# Substitutions at an antibody interface with a nucleotidyltransferase domain

The starting design is an antibody Fv that sits against a mostly helical surface of a nucleotidyltransferase domain-containing protein from Eggerthellales. All structures, and all judgments that binding rises, falls or holds steady, are computed rather than measured.

Target: MLQLNDIAEVTKSIASDFDIERIYLFGSYARNEATEASDIDLCLETGSTFSLFNAGAFVSALEDSLNIPIDMVSQDGLYEFAYKGYLRDRVLLYERGR

Starting design: VH: QVQLQESGPGLVKPSETLSLTCTVSGFSGRHFVIHWVRQAPGKGLEWLGVILYNGITRYNTPFTSRLTISVDTSKNQFSLKLSSVTAADTAVYYCARQYASYFDHWGQGTLVTVSS VL: EIVLTQSPDFQSVTPKEKVTITCRASQSVNDLLHWYQQKPDQSPKLLIKHADKLHSGIPSRFSGSGSGTDFTLTINSLEAEDAATYYCQQSYDGPITFGQGTKLEIK

A model of the two together, with the target as the first chain:
């Protein structure tokens, strides 16, 4: 299993090539409860030119580097019961300009 | 490193369906974003469409009625079918991988000639 | 659809001289404009991404500039191997589009 710092380093390196404002880790990796079966859960805040196809390219690059499945959502995709848990657990991995 | 290779018949008869495959190799990932681009002899580059690993597609407007792009993720293979071809569809066909907003890897291309 | 118009269509150039190729977009594409080189019988090769960022492994004699609607590819001190057709490509909106190409020949 990868550690939080390893995930953050790879995420920052790749994200800088994309129109992404912020990336938050959440779910089991953010809670330090991940198993070998766990996906890495990411929530993205994106710029105006970030399409569904940019999202696919980003996931592809991350999975190639991390070799763990990535589950990615936009912040608008968290309207359900998961939103409170997301806000509680989330960890900032990347912010543009930082 | 990621490599792309187009394959398929080099000759197709008018009114038939052109069928090509792009095979991706060089790593074990499954989340590719693959574009198809063609180039008629002596002409420029023409974007045909894009497919996401989950099968979502977008096609260039002139091709929406004739073009089907599909993926078999178990084989890292992306397929292009263009129906009702004419001589105007004679071209070198490329597949290309999207990274960020640009194409960082291209296949070698395959010439398809539409002729009787 | 965003139309990209390159200038010139064709240019015959002397080695070691500076070459400038322009690409004009029919509407703003911000910095989502990329340049490719295509040599005869070869696939396109990425040179410049996001208007002005040199792609890994590309010689530093290539550079790009511009934003919005007006973009320039510059080749400082042209080499014989730079004889090729050059394309700009936008990824801002609508279908992906390419410029019509600029063919460079060496005198």
């Amino acid at each position: 299993m990868l550690q939080l710092n390893d995930i953050a380093e790879v995420t920052k390196s790749i994200a800088s090539d994309f129109d992404i404002e912020r990336i938050y880790l959440f779910g089991s990796y953010a809670r330090n409860e991940a198993t070998e079966a766990s996906d890495i859960d990411l929530c993205l805040e994106t710029g105006s030119t970030f399409s569904l196809f940019n999202a696919g390219a980003f996931v592809s690059a991350l999975e190639d580097s991390l070799n763990i499945p990535i589950d990615m959502v936009s912040q608008d995709g968290l309207y359900e019961f998961a939103y409170k848990g997301y806000l509680r657990d989330r960890v900032l991995l990347y912010e543009r300009g930082r | 490193q990621v490599q792309l290779q187009e394959s398929g018949p080099g000759l197709v008869k008018p009114s038939e369906t052109l069928s090509l495959t792009c095979t991706v190799s060089g790593f074990s990932g499954r989340h590719f974003v693959i574009h198809w681009v063609r180039q008629a002899p002596g002409k420029g580059l023409e974007w045909l469409g894009v497919i996401l690993y989950n099968g979502i597609t977008r096609y260039n407007t002139p091709f929406t009625s004739r073009l089907t792009i599909s993926v078999d993720t178990s084989k890292n293979q992306f397929s292009l079918k263009l129906s009702s071809v004419t001589a105007a569809d004679t071209a070198v066909y490329y597949c290309a991988r999207q990274y960020a907003s640009y194409f960082d890897h291209w296949g070698q291309g395959t010439l398809v000639t539409v002729s009787s | 659809e965003i139309v990209l118009t390159q200038s010139p269509d064709f240019q015959s150039v002397t080695p070691k001289e500076k070459v400038t190729i322009t690409c004009r977009a029919s509407q703003s594409v911000n910095d989502l404009l990329h340049w490719y080189q295509q040599k005869p019988d070869q696939s396109p090769k990425l040179l410049i991404k996001h208007a002005d960022k040199l792609h890994s492994g590309i010689p530093s004699r290539f550079s790009g500039s511009g934003s919005g609607t007006d973009f320039t590819l510059t080749i400082n001190s042209l080499e014989a191997e730079d004889a090729a057709t050059y394309y700009c490509q936008q990824s801002y909106d609508g279908p992906i589009t390419f410029g019509q190409g600029t063919k460079l020949e060496i005198k």

H: and L: mark the antibody's heavy and light chains, each numbered sequentially; unprefixed residues belong to the target.

The ring of Phe53 is surrounded by H:Val33, H:Val50, H:Leu52, H:Arg58 and H:Gln98. CDR-H1 lies along Ser60, Glu63 and Asp64, CDR-H3 meets Asp17 and Phe18, and the light chain touches Thr49. Each step modifies the incumbent, the best design so far, and is compared with it.

## 1. H:Ser28Lys

H:Ser28, in CDR-H1, only grazes Asn67. With lysine here, predicted affinity increases, and the variant becomes the incumbent. The lysine rests against Asn67, and its backbone hydrogen-bonds to Asp64. A positive charge probably also suits this acidic end of the helix.

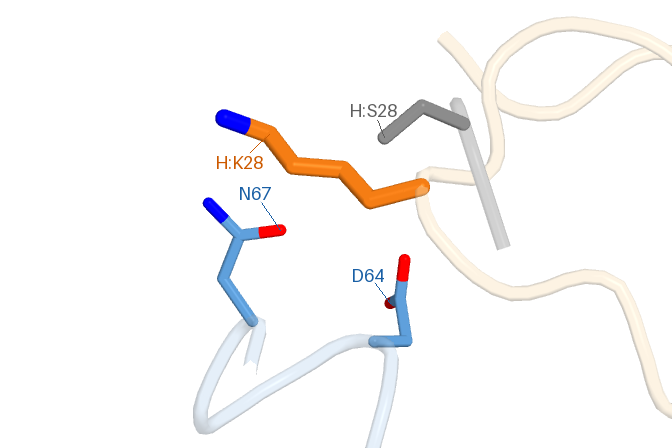
H:Ser28Lys near Asp64 and Asn67, with the old side chain gray, the new one orange and target residues blue. In every panel, a dashed line is a polar contact in that particular model; the discussion ignores those that don't recur across predictions.

## 2. H:Arg58Asn/L:Leu32Tyr

H:Arg58 in CDR-H2 lies against Phe53, and L:Leu32 in CDR-L1 against Thr49. Predicted affinity decreases. The asparagine still reaches Phe53 and the tyrosine hydrogen-bonds to Thr49, so the contacts offer no clear explanation, and neither substitution can be singled out.

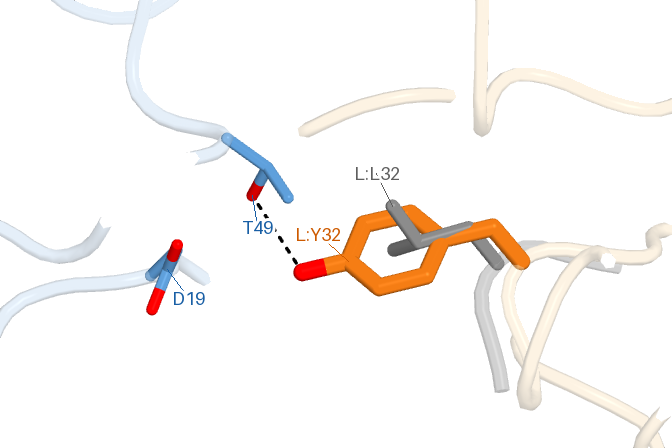
L:Leu32Tyr with Asp19 and Thr49.

## 3. H:Lys28Asn/L:Leu32Asp

This pair replaces the lysine contacting Asp64 and Asn67 and the leucine touching Thr49. The result is a decrease in predicted affinity. Asparagine keeps the lysine's contacts and adds a hydrogen bond to the Asp64 backbone, but aspartate finds no lasting partner. Lost Thr49 packing or a more negative charge facing an acidic target may be responsible.

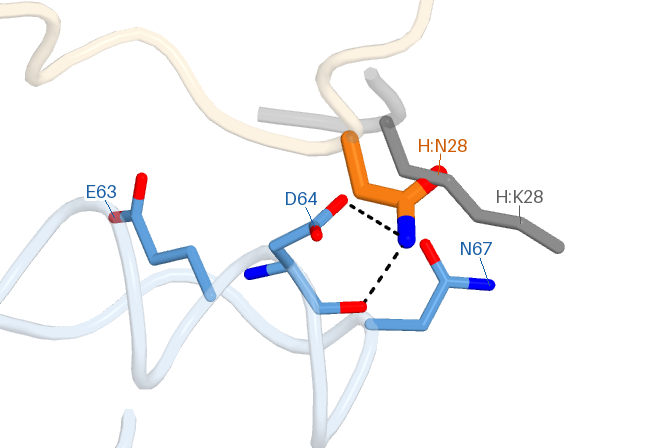
H:Lys28Asn beside Glu63, Asp64 and Asn67.

## 4. H:Gly29Lys/H:His31Ile

In CDR-H1, H:Gly29 brushes Glu63. H:His31 lies against Val59, Ser60 and Glu63, hydrogen-bonding to Glu63 and, through its backbone, to Ser60. Predicted affinity decreases sharply. The lysine reaches Glu63, Asp64 and Asn67, while isoleucine loses Val59 and the Glu63 hydrogen bond. Putting a nonpolar group beside that carboxylate plausibly contributes.

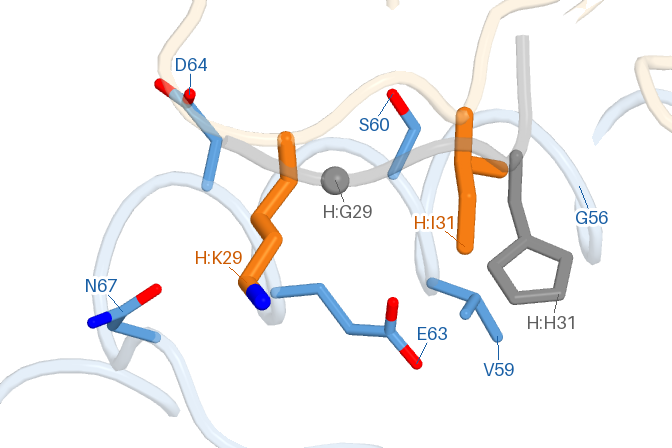
H:Gly29Lys/H:His31Ile among Val59, Ser60, Glu63, Asp64 and Asn67.

## 5. H:Leu52Thr

H:Leu52, in CDR-H2, contacts the target's Leu52 and Phe53. Threonine decreases predicted affinity. It retains Phe53, which H:Ile56 now also touches, but no longer reaches target Leu52. This hydrophobic patch appears to prefer the longer, nonpolar side chain.

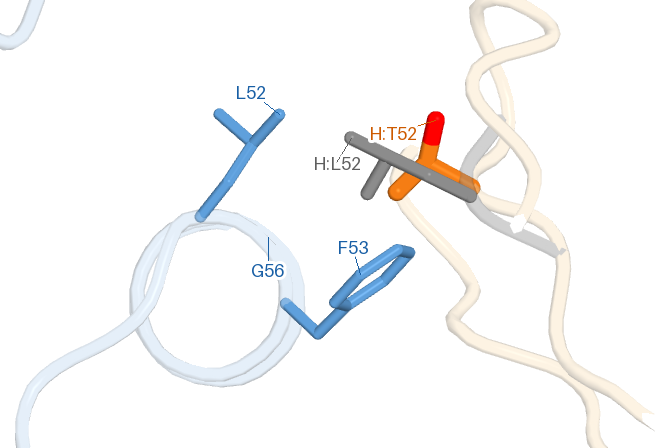
H:Leu52Thr facing target Leu52, Phe53 and Gly56.

## 6. H:Gly29Lys/H:His31Gln/H:Arg58Ile

Here the glycine near Glu63, the histidine bonded to Ser60 and Glu63, and the arginine on Phe53 change together. A large decrease in predicted affinity follows. The variant cannot be placed reliably on the target, so its contacts and the cause remain unknown.

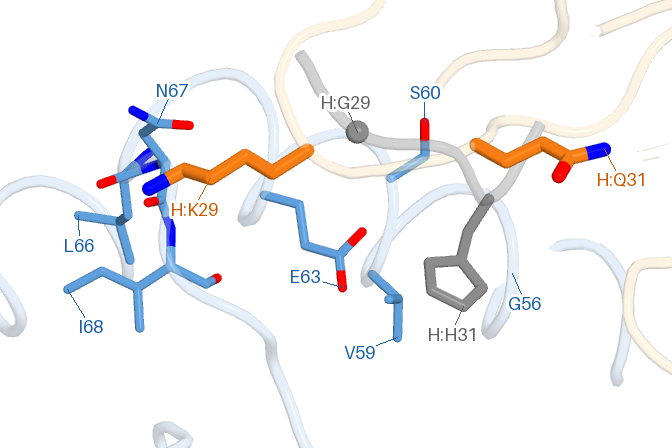
H:Gly29Lys/H:His31Gln overlaid on the earlier design's pose, near Val59, Ser60, Glu63 and Asn67.

## 7. H:Gly29Ser/H:His31Lys/H:Phe32Pro

The same glycine and histidine change along with H:Phe32, which skims Ser60. Predicted affinity decreases greatly. Serine hydrogen-bonds to Ser60, Glu63 and Asp64, but lysine makes only glancing contact with Ser60. H:Val33 also loses Phe53 and Ala57, and H:Arg58 loses Phe53. Proline may distort the loop leading into H:Val33, although its effect is not isolated.

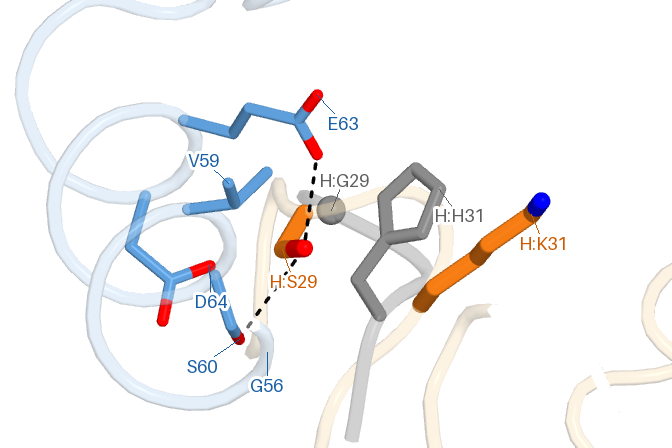
H:Gly29Ser/H:His31Lys with Val59, Ser60, Glu63 and Asp64.

## 8. H:Val33Ile

H:Val33, in CDR-H1, fits against Phe53, Gly56 and Ala57. Adding one methylene group decreases predicted affinity steeply and leaves the binding geometry uncertain. Small glycine and alanine residues let a helix approach closely, so valine may already fill the available space.

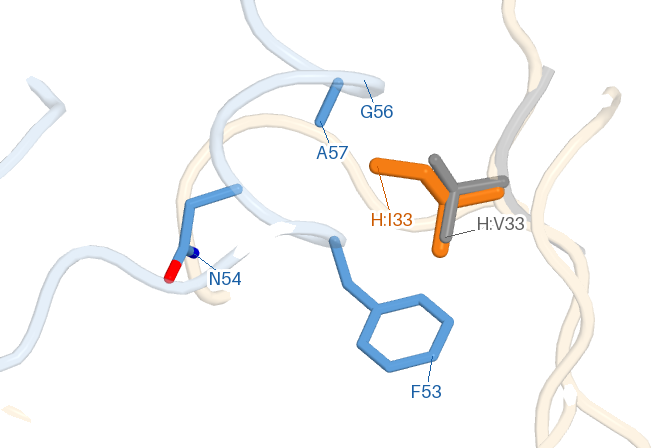
H:Val33Ile superimposed on the earlier design's pose, with Phe53, Asn54, Gly56 and Ala57.

## 9. H:Phe32Thr/H:Val50Ile/L:Leu32Asp

H:Phe32 scarcely reaches Ser60, H:Val50 in CDR-H2 borders Phe53, and L:Leu32 touches Thr49. Predicted affinity decreases markedly, and no dependable complex emerges. Weaker support for CDR-H1, crowding at Phe53 and lost Thr49 packing are all possible causes.

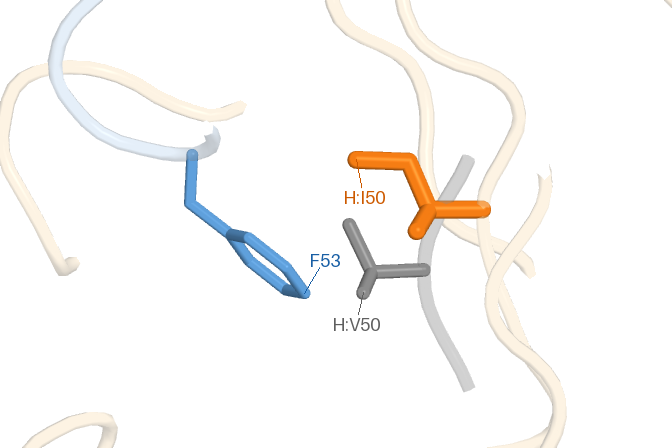
H:Val50Ile next to Phe53.

## 10. H:Ala100Tyr

In CDR-H3, H:Ala100 nestles against Asp17 and Phe18 while its backbone hydrogen-bonds to Asn54. Tyrosine brings a large decrease in predicted affinity. Its contacts cannot be assigned with confidence, but the ring is probably too bulky for this site.

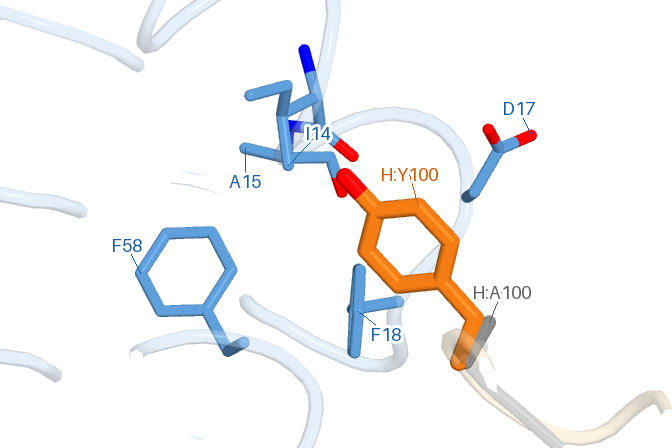
H:Ala100Tyr laid onto the earlier design's pose, near Ile14, Asp17, Phe18 and Phe58.

## 11. H:Gln98Glu

In the incumbent, H:Gln98 of CDR-H3 touches Phe53 and Ala57. Predicted affinity decreases strongly with glutamate, and the model settles on no reliable arrangement. Since the shape hardly changes, the likely cost is a negative charge in largely nonpolar surroundings.

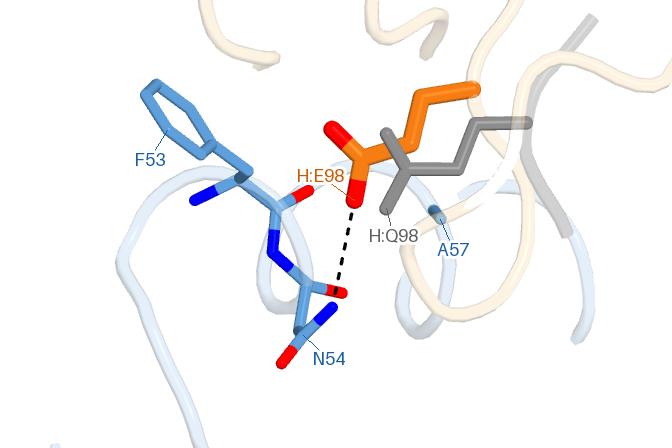
H:Gln98Glu with Phe53, Asn54 and Ala57.

## 12. H:Arg58Phe

An aromatic ring replaces the arginine flanking Phe53. Predicted affinity decreases substantially, with no trustworthy placement of the antibody. Arginine's flexibility or positive charge may matter here; a nearby target ring does not guarantee favorable stacking.

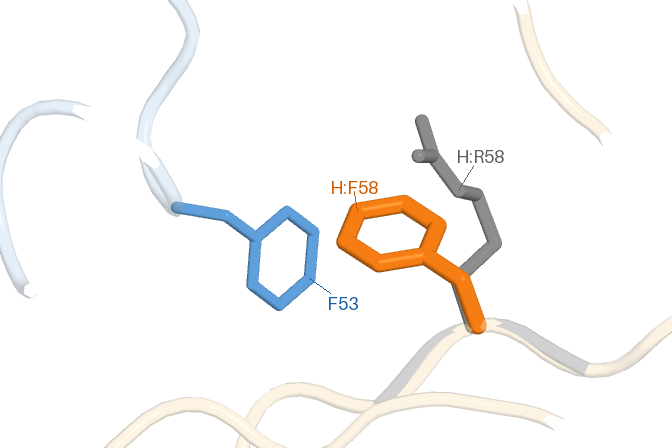
H:Arg58Phe beside Phe53, overlaid on the earlier design's pose.

## 13. H:Gln98Phe

The glutamine against Phe53 and Ala57 now becomes phenylalanine. The decrease in predicted affinity is large, and the new contacts are unresolved. Together with step 11, this suggests a site that accommodates neutral glutamine but neither negative charge nor aromatic bulk.

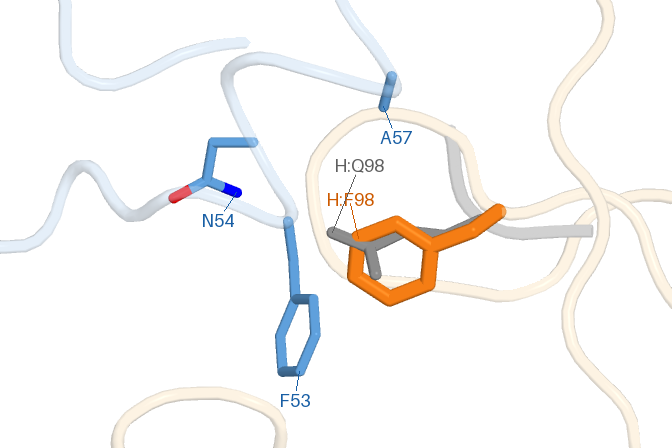
H:Gln98Phe with Phe53, Asn54 and Ala57.

## 14. H:His31Tyr

H:His31, which contacts Val59, Ser60 and Glu63, now changes alone. Predicted affinity decreases. Tyrosine preserves the packing and the backbone bond to Ser60 but loses the hydrogen bond to Glu63. A new salt bridge from H:Arg30 to Glu63 apparently does not compensate.

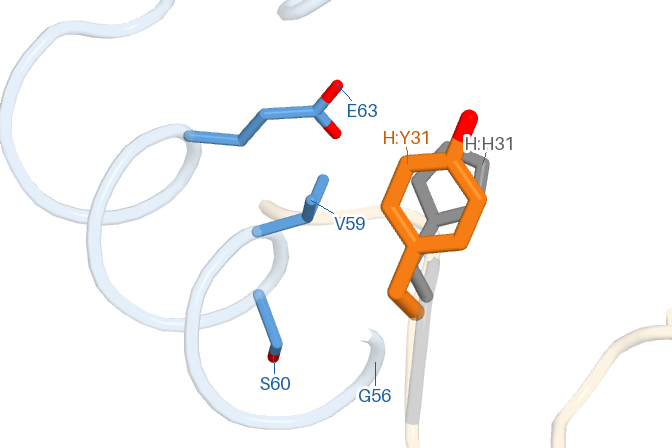
H:His31Tyr against Gly56, Val59, Ser60 and Glu63.

## 15. H:Gly29Ser/H:Arg30Pro/L:Gly94Leu

H:Gly29 and H:Arg30 only brush Glu63, and L:Gly94 in CDR-L3 has no persistent target contact. Predicted affinity increases, and all three substitutions join H:Lys28 in the incumbent.

Serine sits against Ser60, Glu63 and Asp64, hydrogen-bonding to Glu63 and, through its backbone, to Asp64. Leucine joins the group around Phe53, while proline remains peripheral. H:Lys28 and H:Tyr53 gain packing with Asp64 and Gly56 respectively, though H:His31 loses some of its own. The new bonds, fuller coverage of Phe53 or a stiffer loop could each contribute.

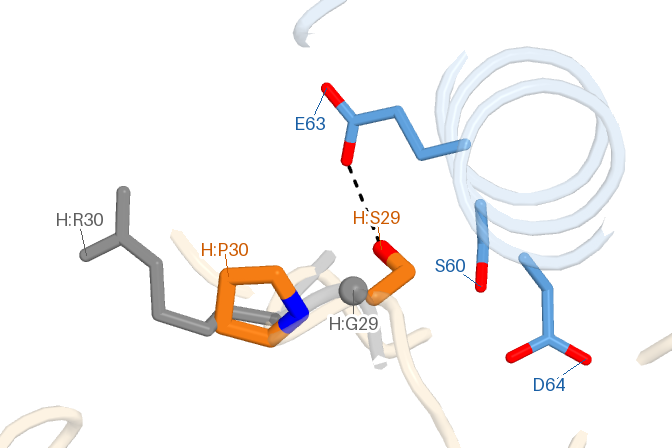
H:Gly29Ser/H:Arg30Pro alongside Ser60, Glu63 and Asp64.

## 16. H:His31Lys/H:Tyr102Trp

H:His31 still hydrogen-bonds to Ser60 and Glu63, while H:Tyr102 in CDR-H3 just reaches Asp17. The pair increases predicted affinity and is kept.

Lysine retains the backbone bond to Ser60 and forms a salt bridge with Glu63, and the larger tryptophan ring rests on Asp17. Either gain might outweigh the packing lost between H:Ser29 and Ser60 and between H:Gln98 and Phe53. The same lysine makes no salt bridge in step 7, suggesting that its value depends on the surrounding loop.

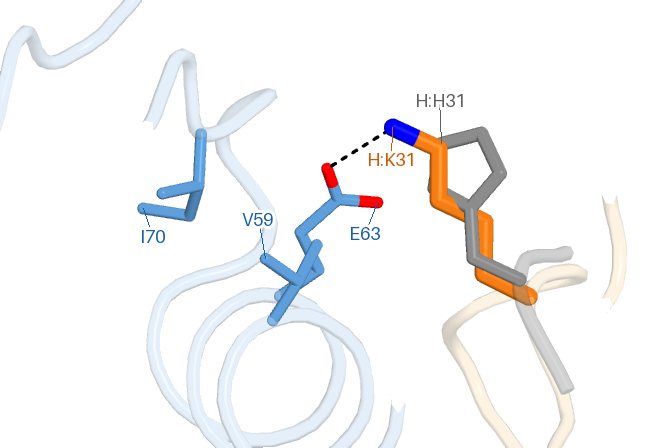
H:His31Lys with Val59, Glu63 and Ile70.

## The resulting design and what the target wants

The best design comes from step 16 and carries H:Ser28Lys/H:Gly29Ser/H:Arg30Pro/H:His31Lys/H:Tyr102Trp/L:Gly94Leu. Its interface is confidently modelled, and its predicted affinity is far above that of the starting design.

Final design: VH: QVQLQESGPGLVKPSETLSLTCTVSGFKSPKFVIHWVRQAPGKGLEWLGVILYNGITRYNTPFTSRLTISVDTSKNQFSLKLSSVTAADTAVYYCARQYASWFDHWGQGTLVTVSS VL: EIVLTQSPDFQSVTPKEKVTITCRASQSVNDLLHWYQQKPDQSPKLLIKHADKLHSGIPSRFSGSGSGTDFTLTINSLEAEDAATYYCQQSYDLPITFGQGTKLEIK

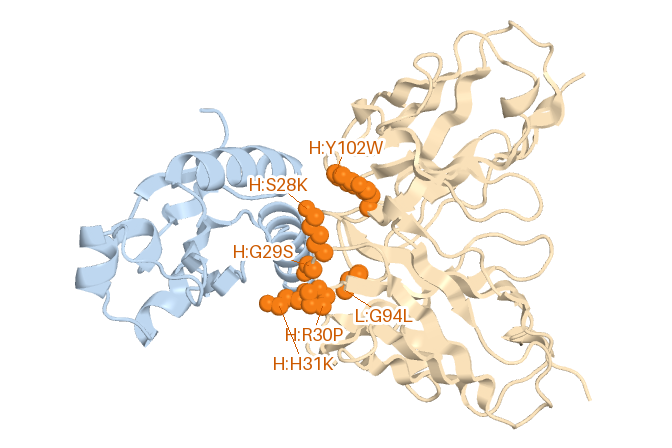
The whole final complex, with the target pale blue, the binder pale orange and side chains that differ from the start as orange spheres.

The predictions favor a close-fitting, mostly nonpolar enclosure for Phe53 and its neighbors: valines at H:33 and H:50, leucines at H:52 and L:94, arginine at H:58 and neutral glutamine at H:98. Toward Glu63 and Asp64, they favor positive charge and hydrogen-bond donors, supplied by H:Lys28, H:Ser29 and H:Lys31. Near Asp17, the preferred design keeps H:Ala100 small and adds H:Trp102, while L:Leu32 stays on Thr49. Of the retained substitutions, only H:Ser28Lys is tested alone; the rest are supported as combinations.

The predictions argue against extra bulk at H:33 or H:100, a short polar residue at H:52, phenylalanine at H:58 or H:98, and negative charge at H:98. They also disfavor losing the polar link from H:31 to Glu63. Replacing H:Phe32 or placing aspartate at L:32 deserves caution, although both are seen only alongside other substitutions.